Designing a nanobody against a GYD domain protein

The starting design is a nanobody that the model cannot place with confidence on its target, a GYD domain-containing protein from Alphaproteobacteria. All structures and binding outcomes here come from computational prediction, not experiment.

Target sequence: MQFYLCQGNYTQDAIKNLVAHPEDRSKAVAKMCEDLGGKLHHFFMSFGEHDFTVVIELPDDDAAAALAMGTSAVGHVSGFKTTKLITPQQAVAAMTRGAKVQASLKPPKGK

Starting nanobody: EVQLVESGGGVVQPGGSLRLSCVASRILVRDHGMAWYRQTPGNQRDWLATITTSGRTHYADSVKGRFTVSRDNAKNTVYLQMNSLRPEDTALYYCRDLKDDYWGQGTLVTVSS

The predicted pose of the binder on its target:
């Protein structure tokens, strides 16, 4: 299972509908994650560049792509962005491999 | 409270097969995403396979083609069929209810000569 950070904005029409008929959008997102073989961990409405910030767990990148495409195709969300997350343990493994990469790299010699 | 009980673990030779079972109580497995994980000492639990509420299956690359997840709604049971077992498949195997985030106690699989 892989972790993803999903961010985006509601369209003007979607915001009008949510203001007129307030609802908890986390339930719909949780169902989408379940249907894709995963789980919703955190759903937050956010203030600033993005209207929502969501942490999800999905089986693979294909499931993450399907969620992104399906969400964008509905037309209520714009600017949908998916960031692949790694656990602290995955990060430690990457740092160890990175040390080997650093040791074998030859800096550009300059012109 | 949801309870998940894994069984079917044991000792098997390399190349052998085992079928693990996960019997659920207080939930219907047809209404929950269910997943299999395994854990070796000193490591995090590794995801292996998921069966969704619609019956779609997903597999980790390490087990794709060797392991098959399935369910029997009449028995309220999720299965993991493990074929072509290798020594590196030796682990404690867990069932997970993705919807409510419950875990079983695990069943031990040992693959050795």
């Amino acid at each position: 299972m892989q972790f993803y950070l999903c961010q985006g904005n509601y369209t003007q029409d979607a915001i009008k509908n949510l203001v007129a008929h307030p609802e908890d959008r986390s339930k719909a997102v949780a169902k989408m994650c379940e249907d894709l073989g995963g789980k919703l961990h955190h759903f937050f409405m956010s203030f600033g560049e993005h209207d929502f910030t969501v942490v999800i767990e999905l089986p693979d990148d294909d499931a993450a792509a399907a969620l992104a495409m399906g969400t964008s195709a509905v037309g209520h969300v714009s600017g949908f962005k998916t960031t692949k997350l790694i656990t602290p343990q995955q990060a430690v493994a990457a740092m160890t491999r990175g040390a080997k990469v650093q040791a074998s790299l030859k800096p550009p010699k300059g012109k | 409270e949801v309870q998940l009980v894994e069984s079917g673990g044991g000792v098997v030779q390399p190349g052998g097969s085992l079928r693990l079972s996960c019997v659920a109580s207080r939930i219907l497995v047809r209404d929950h995403g269910m997943a299999w994980y395994r854990q070796t000492p000193g490591n995090q639990r590794d995801w292996l396979a998921t069966i969704t509420t619609s019956g779609r299956t997903h597999y980790a690359d390490s087990v794709k083609g060797r392991f098959t997840v399935s369910r029997d709604n009449a028995k309220n049971t999720v299965y993991l069929q493990m074929n072509s077992l290798r020594p590196e498949d030796t682990a404690l195997y867990y069932c997970r209810d993705l919807k409510d985030d419950y875990w079983g106690q695990g069943t031990l699989v040992t693959v050795s000569s």

Residues are numbered sequentially along each chain, not by an antibody scheme. Each round changes the reference, meaning the best design so far, and is judged against it. Changes are always to the nanobody, usually in its binding loops, the CDRs.

Round 1. What happens with Arg56 to Ser in CDR2 and Lys99 to Leu in CDR3? Prediction: The variant is a poorer predicted binder. The changes remove positive charge from both loops, but neither design settles on the target, so contacts cannot explain the result.

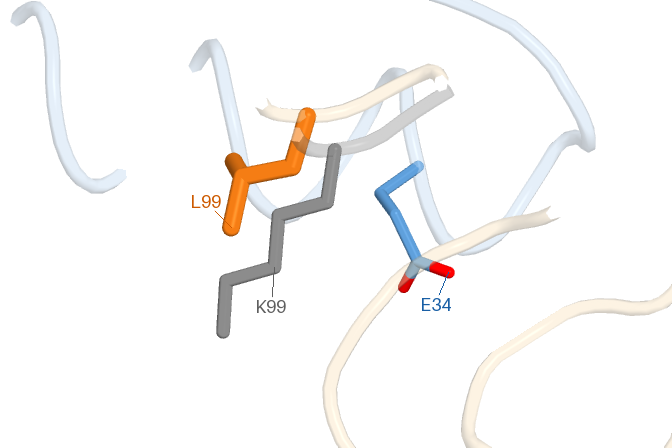
Lys99 to Leu with target Glu34; close-ups show old side chains in gray, new ones in orange and target residues in blue. Throughout, dashed lines are the polar contacts of just the one model drawn; the text counts only contacts that most of the models share.

Round 2. How does Asp101 to Leu in CDR3 fare? Prediction: It is expected to hurt. A hydrophobic side chain replaces an acid, and the nanobody's position stays uncertain.

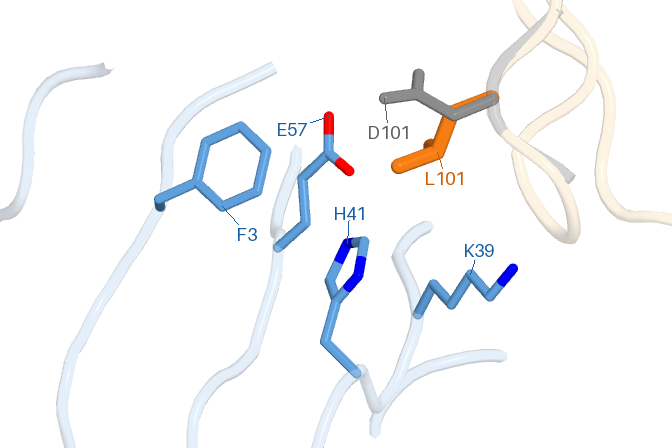
Asp101 to Leu, designs superimposed, with target Phe3, Lys39, His41 and Glu57.

Round 3. What follows from Arg96 to Gln with Leu98 to Met, both in CDR3? Prediction: By the model, binding is less likely. The loop loses a charge and gains a more flexible hydrophobic residue, but no dependable interface emerges, and neither change can be singled out.

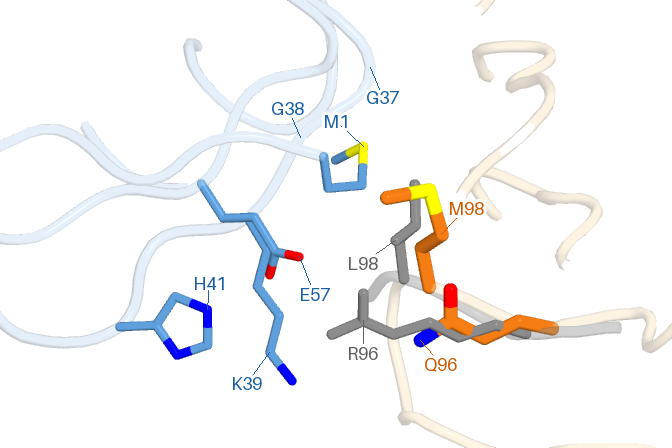
Arg96 to Gln and Leu98 to Met with target Met1, Lys39 and Glu57.

Round 4. What about Arg96 to Lys with Asp101 to Trp? Prediction: This is a poorer predicted binder. Keeping the positive charge at 96 while adding a large aromatic ring to CDR3 still leaves the pose unresolved.

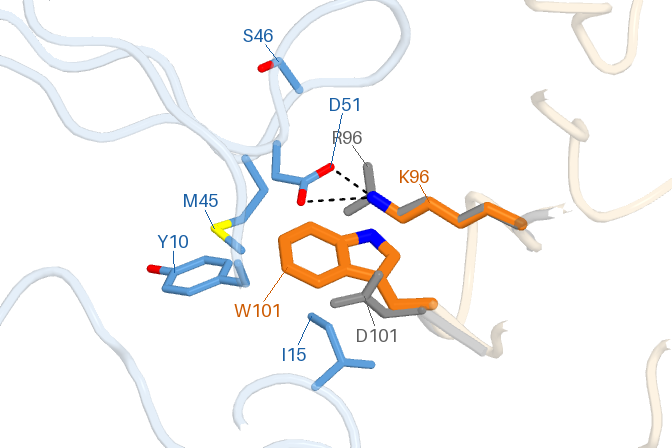
Arg96 to Lys and Asp101 to Trp, designs superimposed, with target Tyr10, Ile15 and Met45.

Round 5. What is the effect of Thr52 to Leu in CDR2 with Leu98 to Gln? Prediction: The pair is expected to hurt. CDR2 becomes more hydrophobic and CDR3 more polar, with no reliable contacts to interpret.

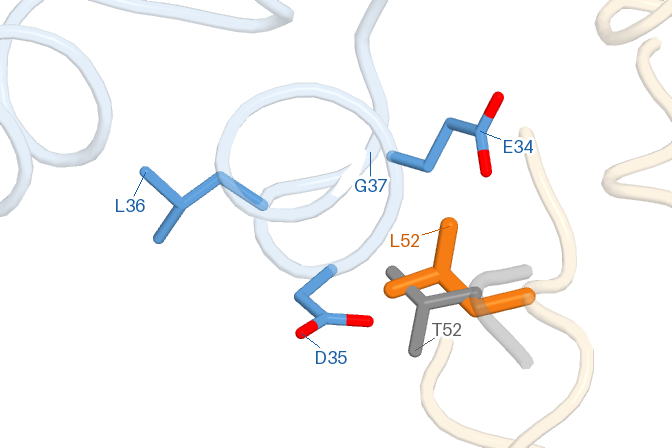
Thr52 to Leu with target Glu34, Asp35, Leu36 and Gly37.

Round 6. How do Leu98 to Gly and Asp101 to Glu compare with the reference? Prediction: The model makes binding less likely. One change removes a side chain and the other lengthens an acid, and the placement remains doubtful.

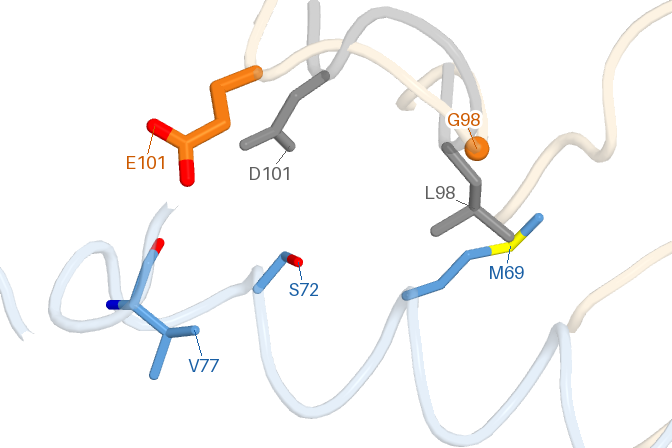
Leu98 to Gly and Asp101 to Glu, designs superimposed, with target Met69, Ser72 and Val77.

Round 7. What comes of Arg96 to Lys with Leu98 to Glu? Prediction: The result is a poorer predicted binder. CDR3 gains a negative charge without finding a definite site. The starting design remains the reference.

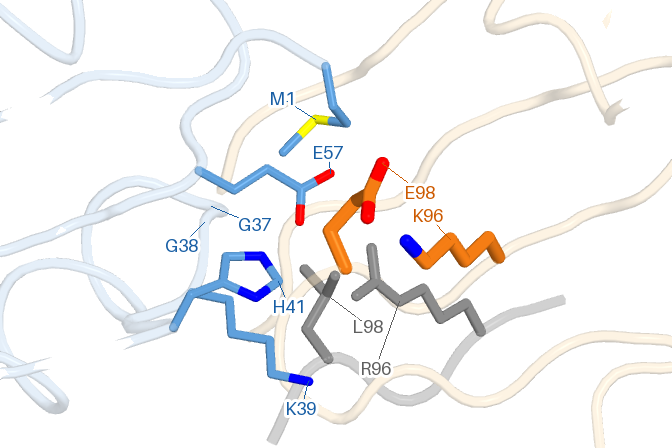
Arg96 to Lys and Leu98 to Glu with target Met1, Lys39 and Glu57.

Round 8. What does His58 to Phe in CDR2 do? Prediction: It gives a far better predicted binder and becomes the reference. The nanobody now takes a definite position, with Phe58 against the target's Leu36, Gly37 and Pro59, where a helix ends beside a neighboring loop. This patch is largely nonpolar, so a hydrophobic ring plausibly suits it better than histidine's polar one.

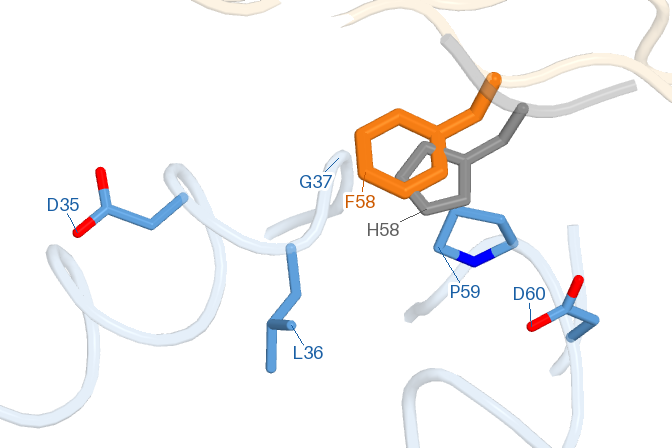
His58 to Phe with target Leu36, Gly37 and Pro59.

Round 9. How does Leu98 to Asn fare? Prediction: Binding is much less likely, by the model. Leu98 rests against the target's Met1, and its backbone hydrogen-bonds to target Lys39. With Asn the whole pose becomes uncertain. A short polar amide is probably a poor substitute for hydrophobic contact here.

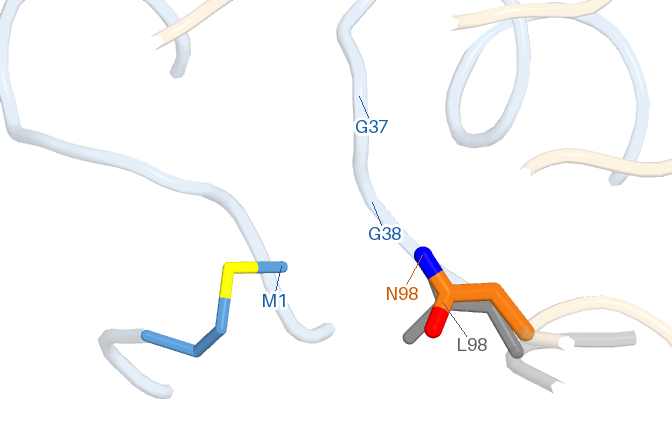
Leu98 to Asn with target Met1, Gly37 and Gly38.

Round 10. What happens with Thr53 to Asn in CDR2? Prediction: The change is expected to hurt. Thr53 lies against Glu34 on the target's helix and hydrogen-bonds to it through both side chain and backbone. Asn only grazes target Glu34 and Asp35, and the nanobody's framework Gln44 also loses contact with target Gln89. Both side chains are polar, so the shape and hydroxyl position of threonine seem to matter.

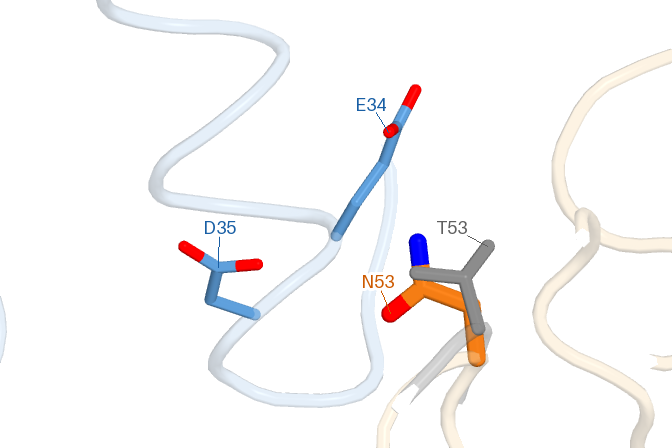
Thr53 to Asn with target Glu34 and Asp35.

Round 11. What is the effect of Arg96 to Leu? Prediction: This is a far poorer predicted binder. Arg96 forms a salt bridge with Glu57 on a target strand. Leucine cannot replace it, and the model no longer places the nanobody reliably, suggesting that the charge pair anchors CDR3.

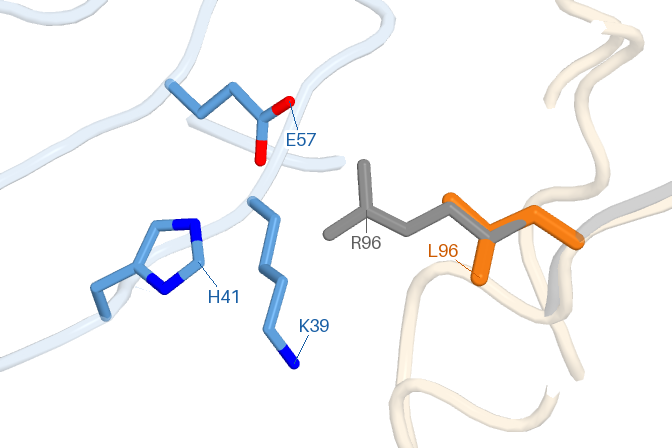
Arg96 to Leu, designs superimposed, with target Lys39, His41 and Glu57.

Round 12. What follows from Thr52 to Tyr with Lys99 to Asp? Prediction: Together they are expected to hurt greatly. In the reference, Thr52 touches target Glu34 and the backbone of Lys99 hydrogen-bonds to target Lys39. The variant has no settled pose. Either the added bulk or the reversed charge could be responsible.

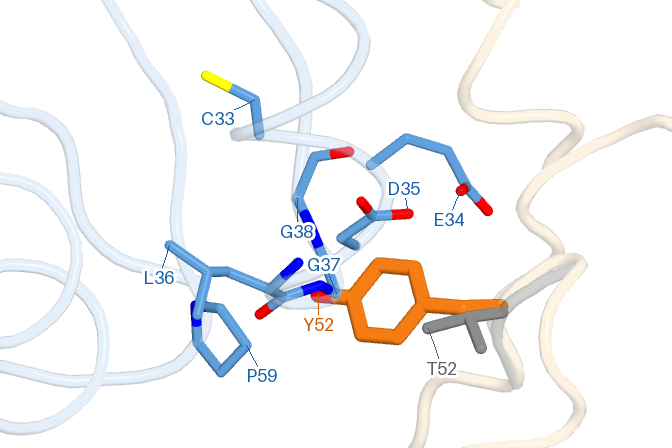
Thr52 to Tyr, designs superimposed, with target Glu34, Asp35 and Gly37.

Round 13. How about Arg56 to Lys with Phe58 to Tyr? Prediction: By the model, this variant is less likely to bind. Tyr58 keeps the ring's contacts with target Leu36, Gly37 and Pro59 and adds a hydrogen bond to the backbone of target Asp35. However, Lys56 loses the light touch Arg56 has on Asp35, and Thr53 loses its hydrogen bonds to target Glu34. CDR2 may shift, though the round cannot say which change would cause that.

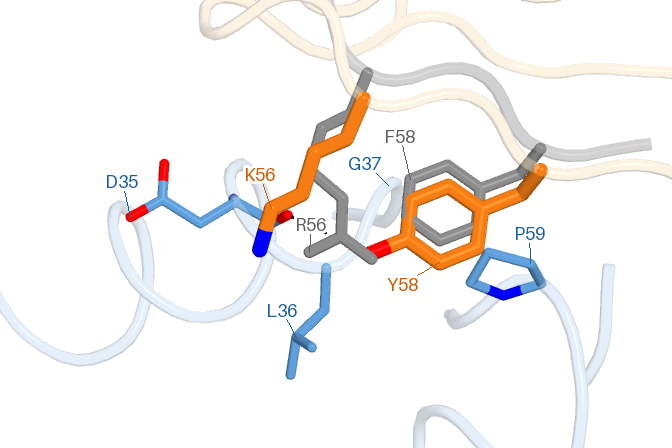
Arg56 to Lys and Phe58 to Tyr with target Asp35, Leu36, Gly37 and Pro59.

Round 14. What comes of Val29 to Ile in CDR1 with Leu98 to Met? Prediction: The variant is a better predicted binder, and both changes enter the reference. Neither residue at 29 touches the target consistently. Met98 keeps the backbone hydrogen bond to target Lys39 but leans on target Gly38, whereas Leu98 leans on Met1. The nanobody's Asp101 also gains a salt bridge with Lys39. Flexible methionine may let CDR3 settle more closely, but an indirect effect of Ile29 cannot be excluded.

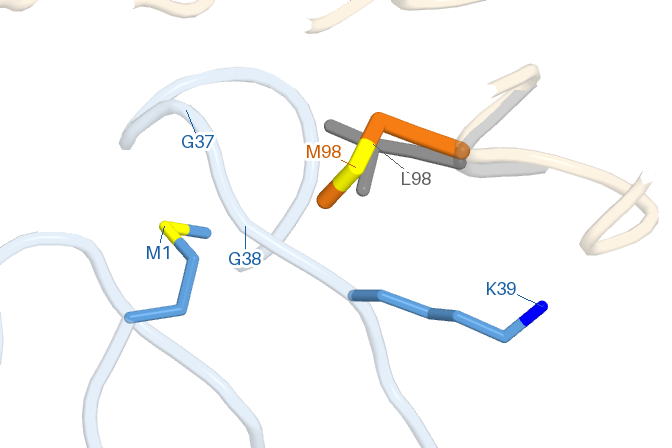
Leu98 to Met with target Met1, Gly37, Gly38 and Lys39.

Round 15. What does Phe58 to Lys do? Prediction: It is expected to hurt. Lys58 still touches target Pro59 and reaches target Asp60 for a salt bridge, but gives up Leu36 and Gly37. The charge pair apparently does not repay the lost coverage of the nonpolar patch.

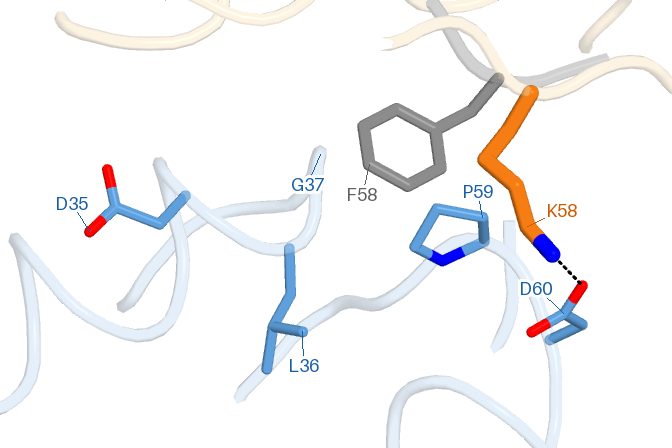
Phe58 to Lys with target Leu36, Gly37, Pro59 and Asp60.

Round 16. How does Phe58 to His fare in this reference? Prediction: The model finds it far less likely to bind. His58 touches target Leu36 and Pro59 and hydrogen-bonds to the Leu36 backbone, but contact with Gly37 disappears, as does the backbone hydrogen bond from Thr53 to target Glu34. As in round 8, the larger, less polar ring seems the better match.

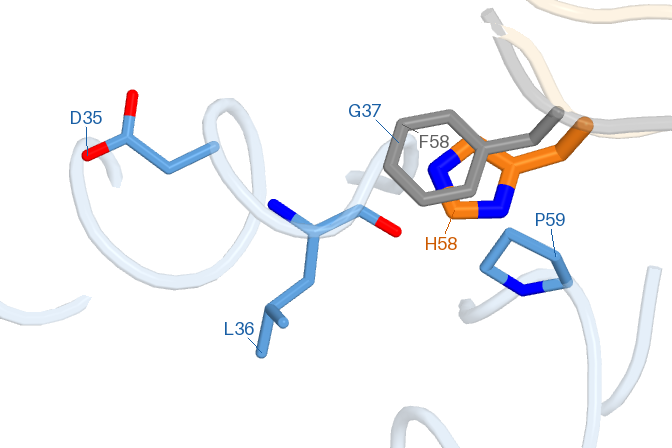
Phe58 to His with target Leu36, Gly37 and Pro59.

Round 17. What happens with Thr50 to Lys in CDR2? Prediction: It makes a much poorer predicted binder. Like Thr50, Lys50 touches target Gly37, and it adds a salt bridge with Glu34 and a hydrogen bond to the Gly38 backbone. Yet packing is lost around it: Thr53 against target Glu34, Phe58 against Pro59 and Met98 against Gly38. The long, charged side chain probably pushes the surfaces apart.

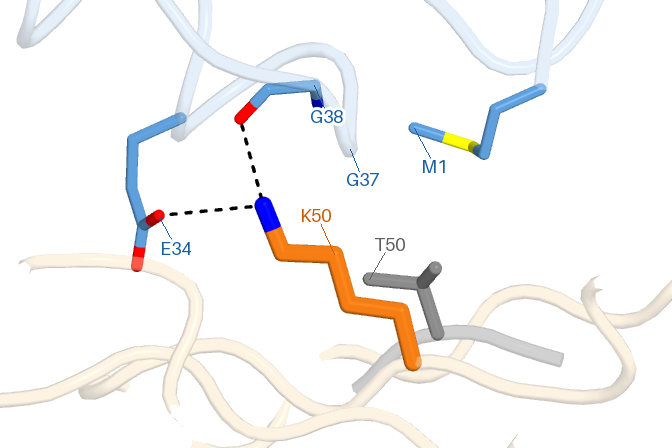
Thr50 to Lys with target Glu34, Gly37 and Gly38.

Round 18. What is the effect of Thr50 to Val? Prediction: The change is expected to help, and it joins the reference. Val50 touches target Gly37 just as Thr50 does, so the contacts alone do not explain the gain. Valine has nearly the same shape with a methyl in place of the hydroxyl, which may avoid burying a polar group without a partner.

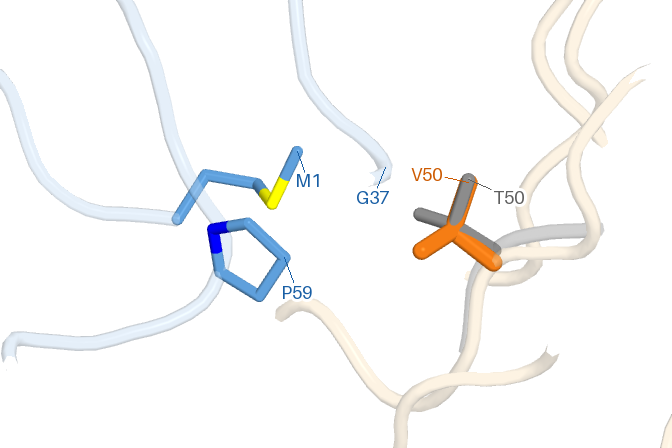
Thr50 to Val with target Met1, Gly37 and Pro59.

Round 19. How does Thr52 to Lys fare? Prediction: Binding becomes far less likely in the model. Thr52 sits against target Glu34, and although lysine could in principle pair with that acid, the nanobody loses its defined placement. There may be too little room, which would also fit the losses with Leu and Tyr here, though those came with other changes.

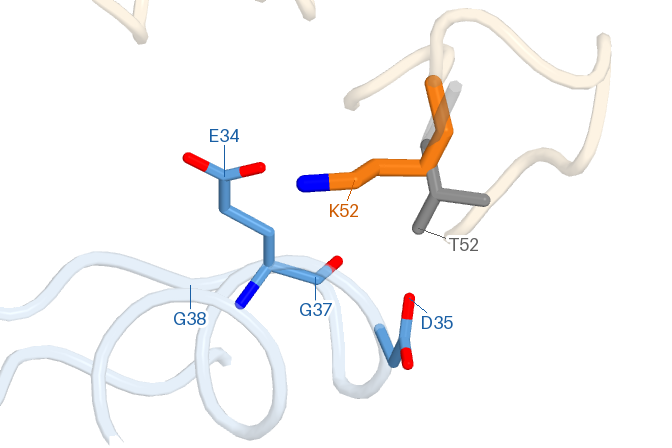
Thr52 to Lys with target Glu34, Asp35, Gly37 and Gly38.

The best design is the reference from round 18, carrying Val29 to Ile, Thr50 to Val, His58 to Phe and Leu98 to Met. It is a far better predicted binder than the start, with moderate confidence in its modelled interface.

Final nanobody: EVQLVESGGGVVQPGGSLRLSCVASRILIRDHGMAWYRQTPGNQRDWLAVITTSGRTFYADSVKGRFTVSRDNAKNTVYLQMNSLRPEDTALYYCRDMKDDYWGQGTLVTVSS

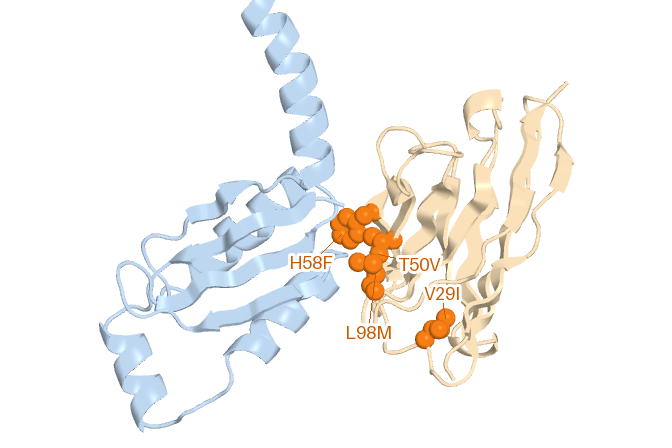
The final complex, with the target pale blue, the nanobody pale orange and side chains that differ from the start as orange spheres.

On this target, the predictions favor covering the patch of Leu36, Gly37 and Pro59 with a nonpolar aromatic ring, Phe58, and a compact hydrophobic residue, Val50. The framework's Trp47 adds contact with target Met1 and Pro59, and Gln44 meets target Gln89. Along the target's helix they favor small threonines at 52 and 53 against Glu34, with Thr53 supplying hydrogen bonds, while Arg56 bonds to the backbone of target Asp35.

In CDR3 they favor Arg96 paired with target Glu57, despite the like charge of target Lys39 nearby, and a hydrophobic residue at 98, where methionine reaches target Met1 and Gly38 in the final model. Lys39 is held by the backbone of the nanobody's Lys99 and the acid of Asp101.

The predictions disfavor lysine at 50, 52 or 58, histidine at 58, asparagine at 53 or 98, and an uncharged leucine at 96. Above all, they disfavor adding a salt bridge or hydrogen bond at the expense of the close fit around it.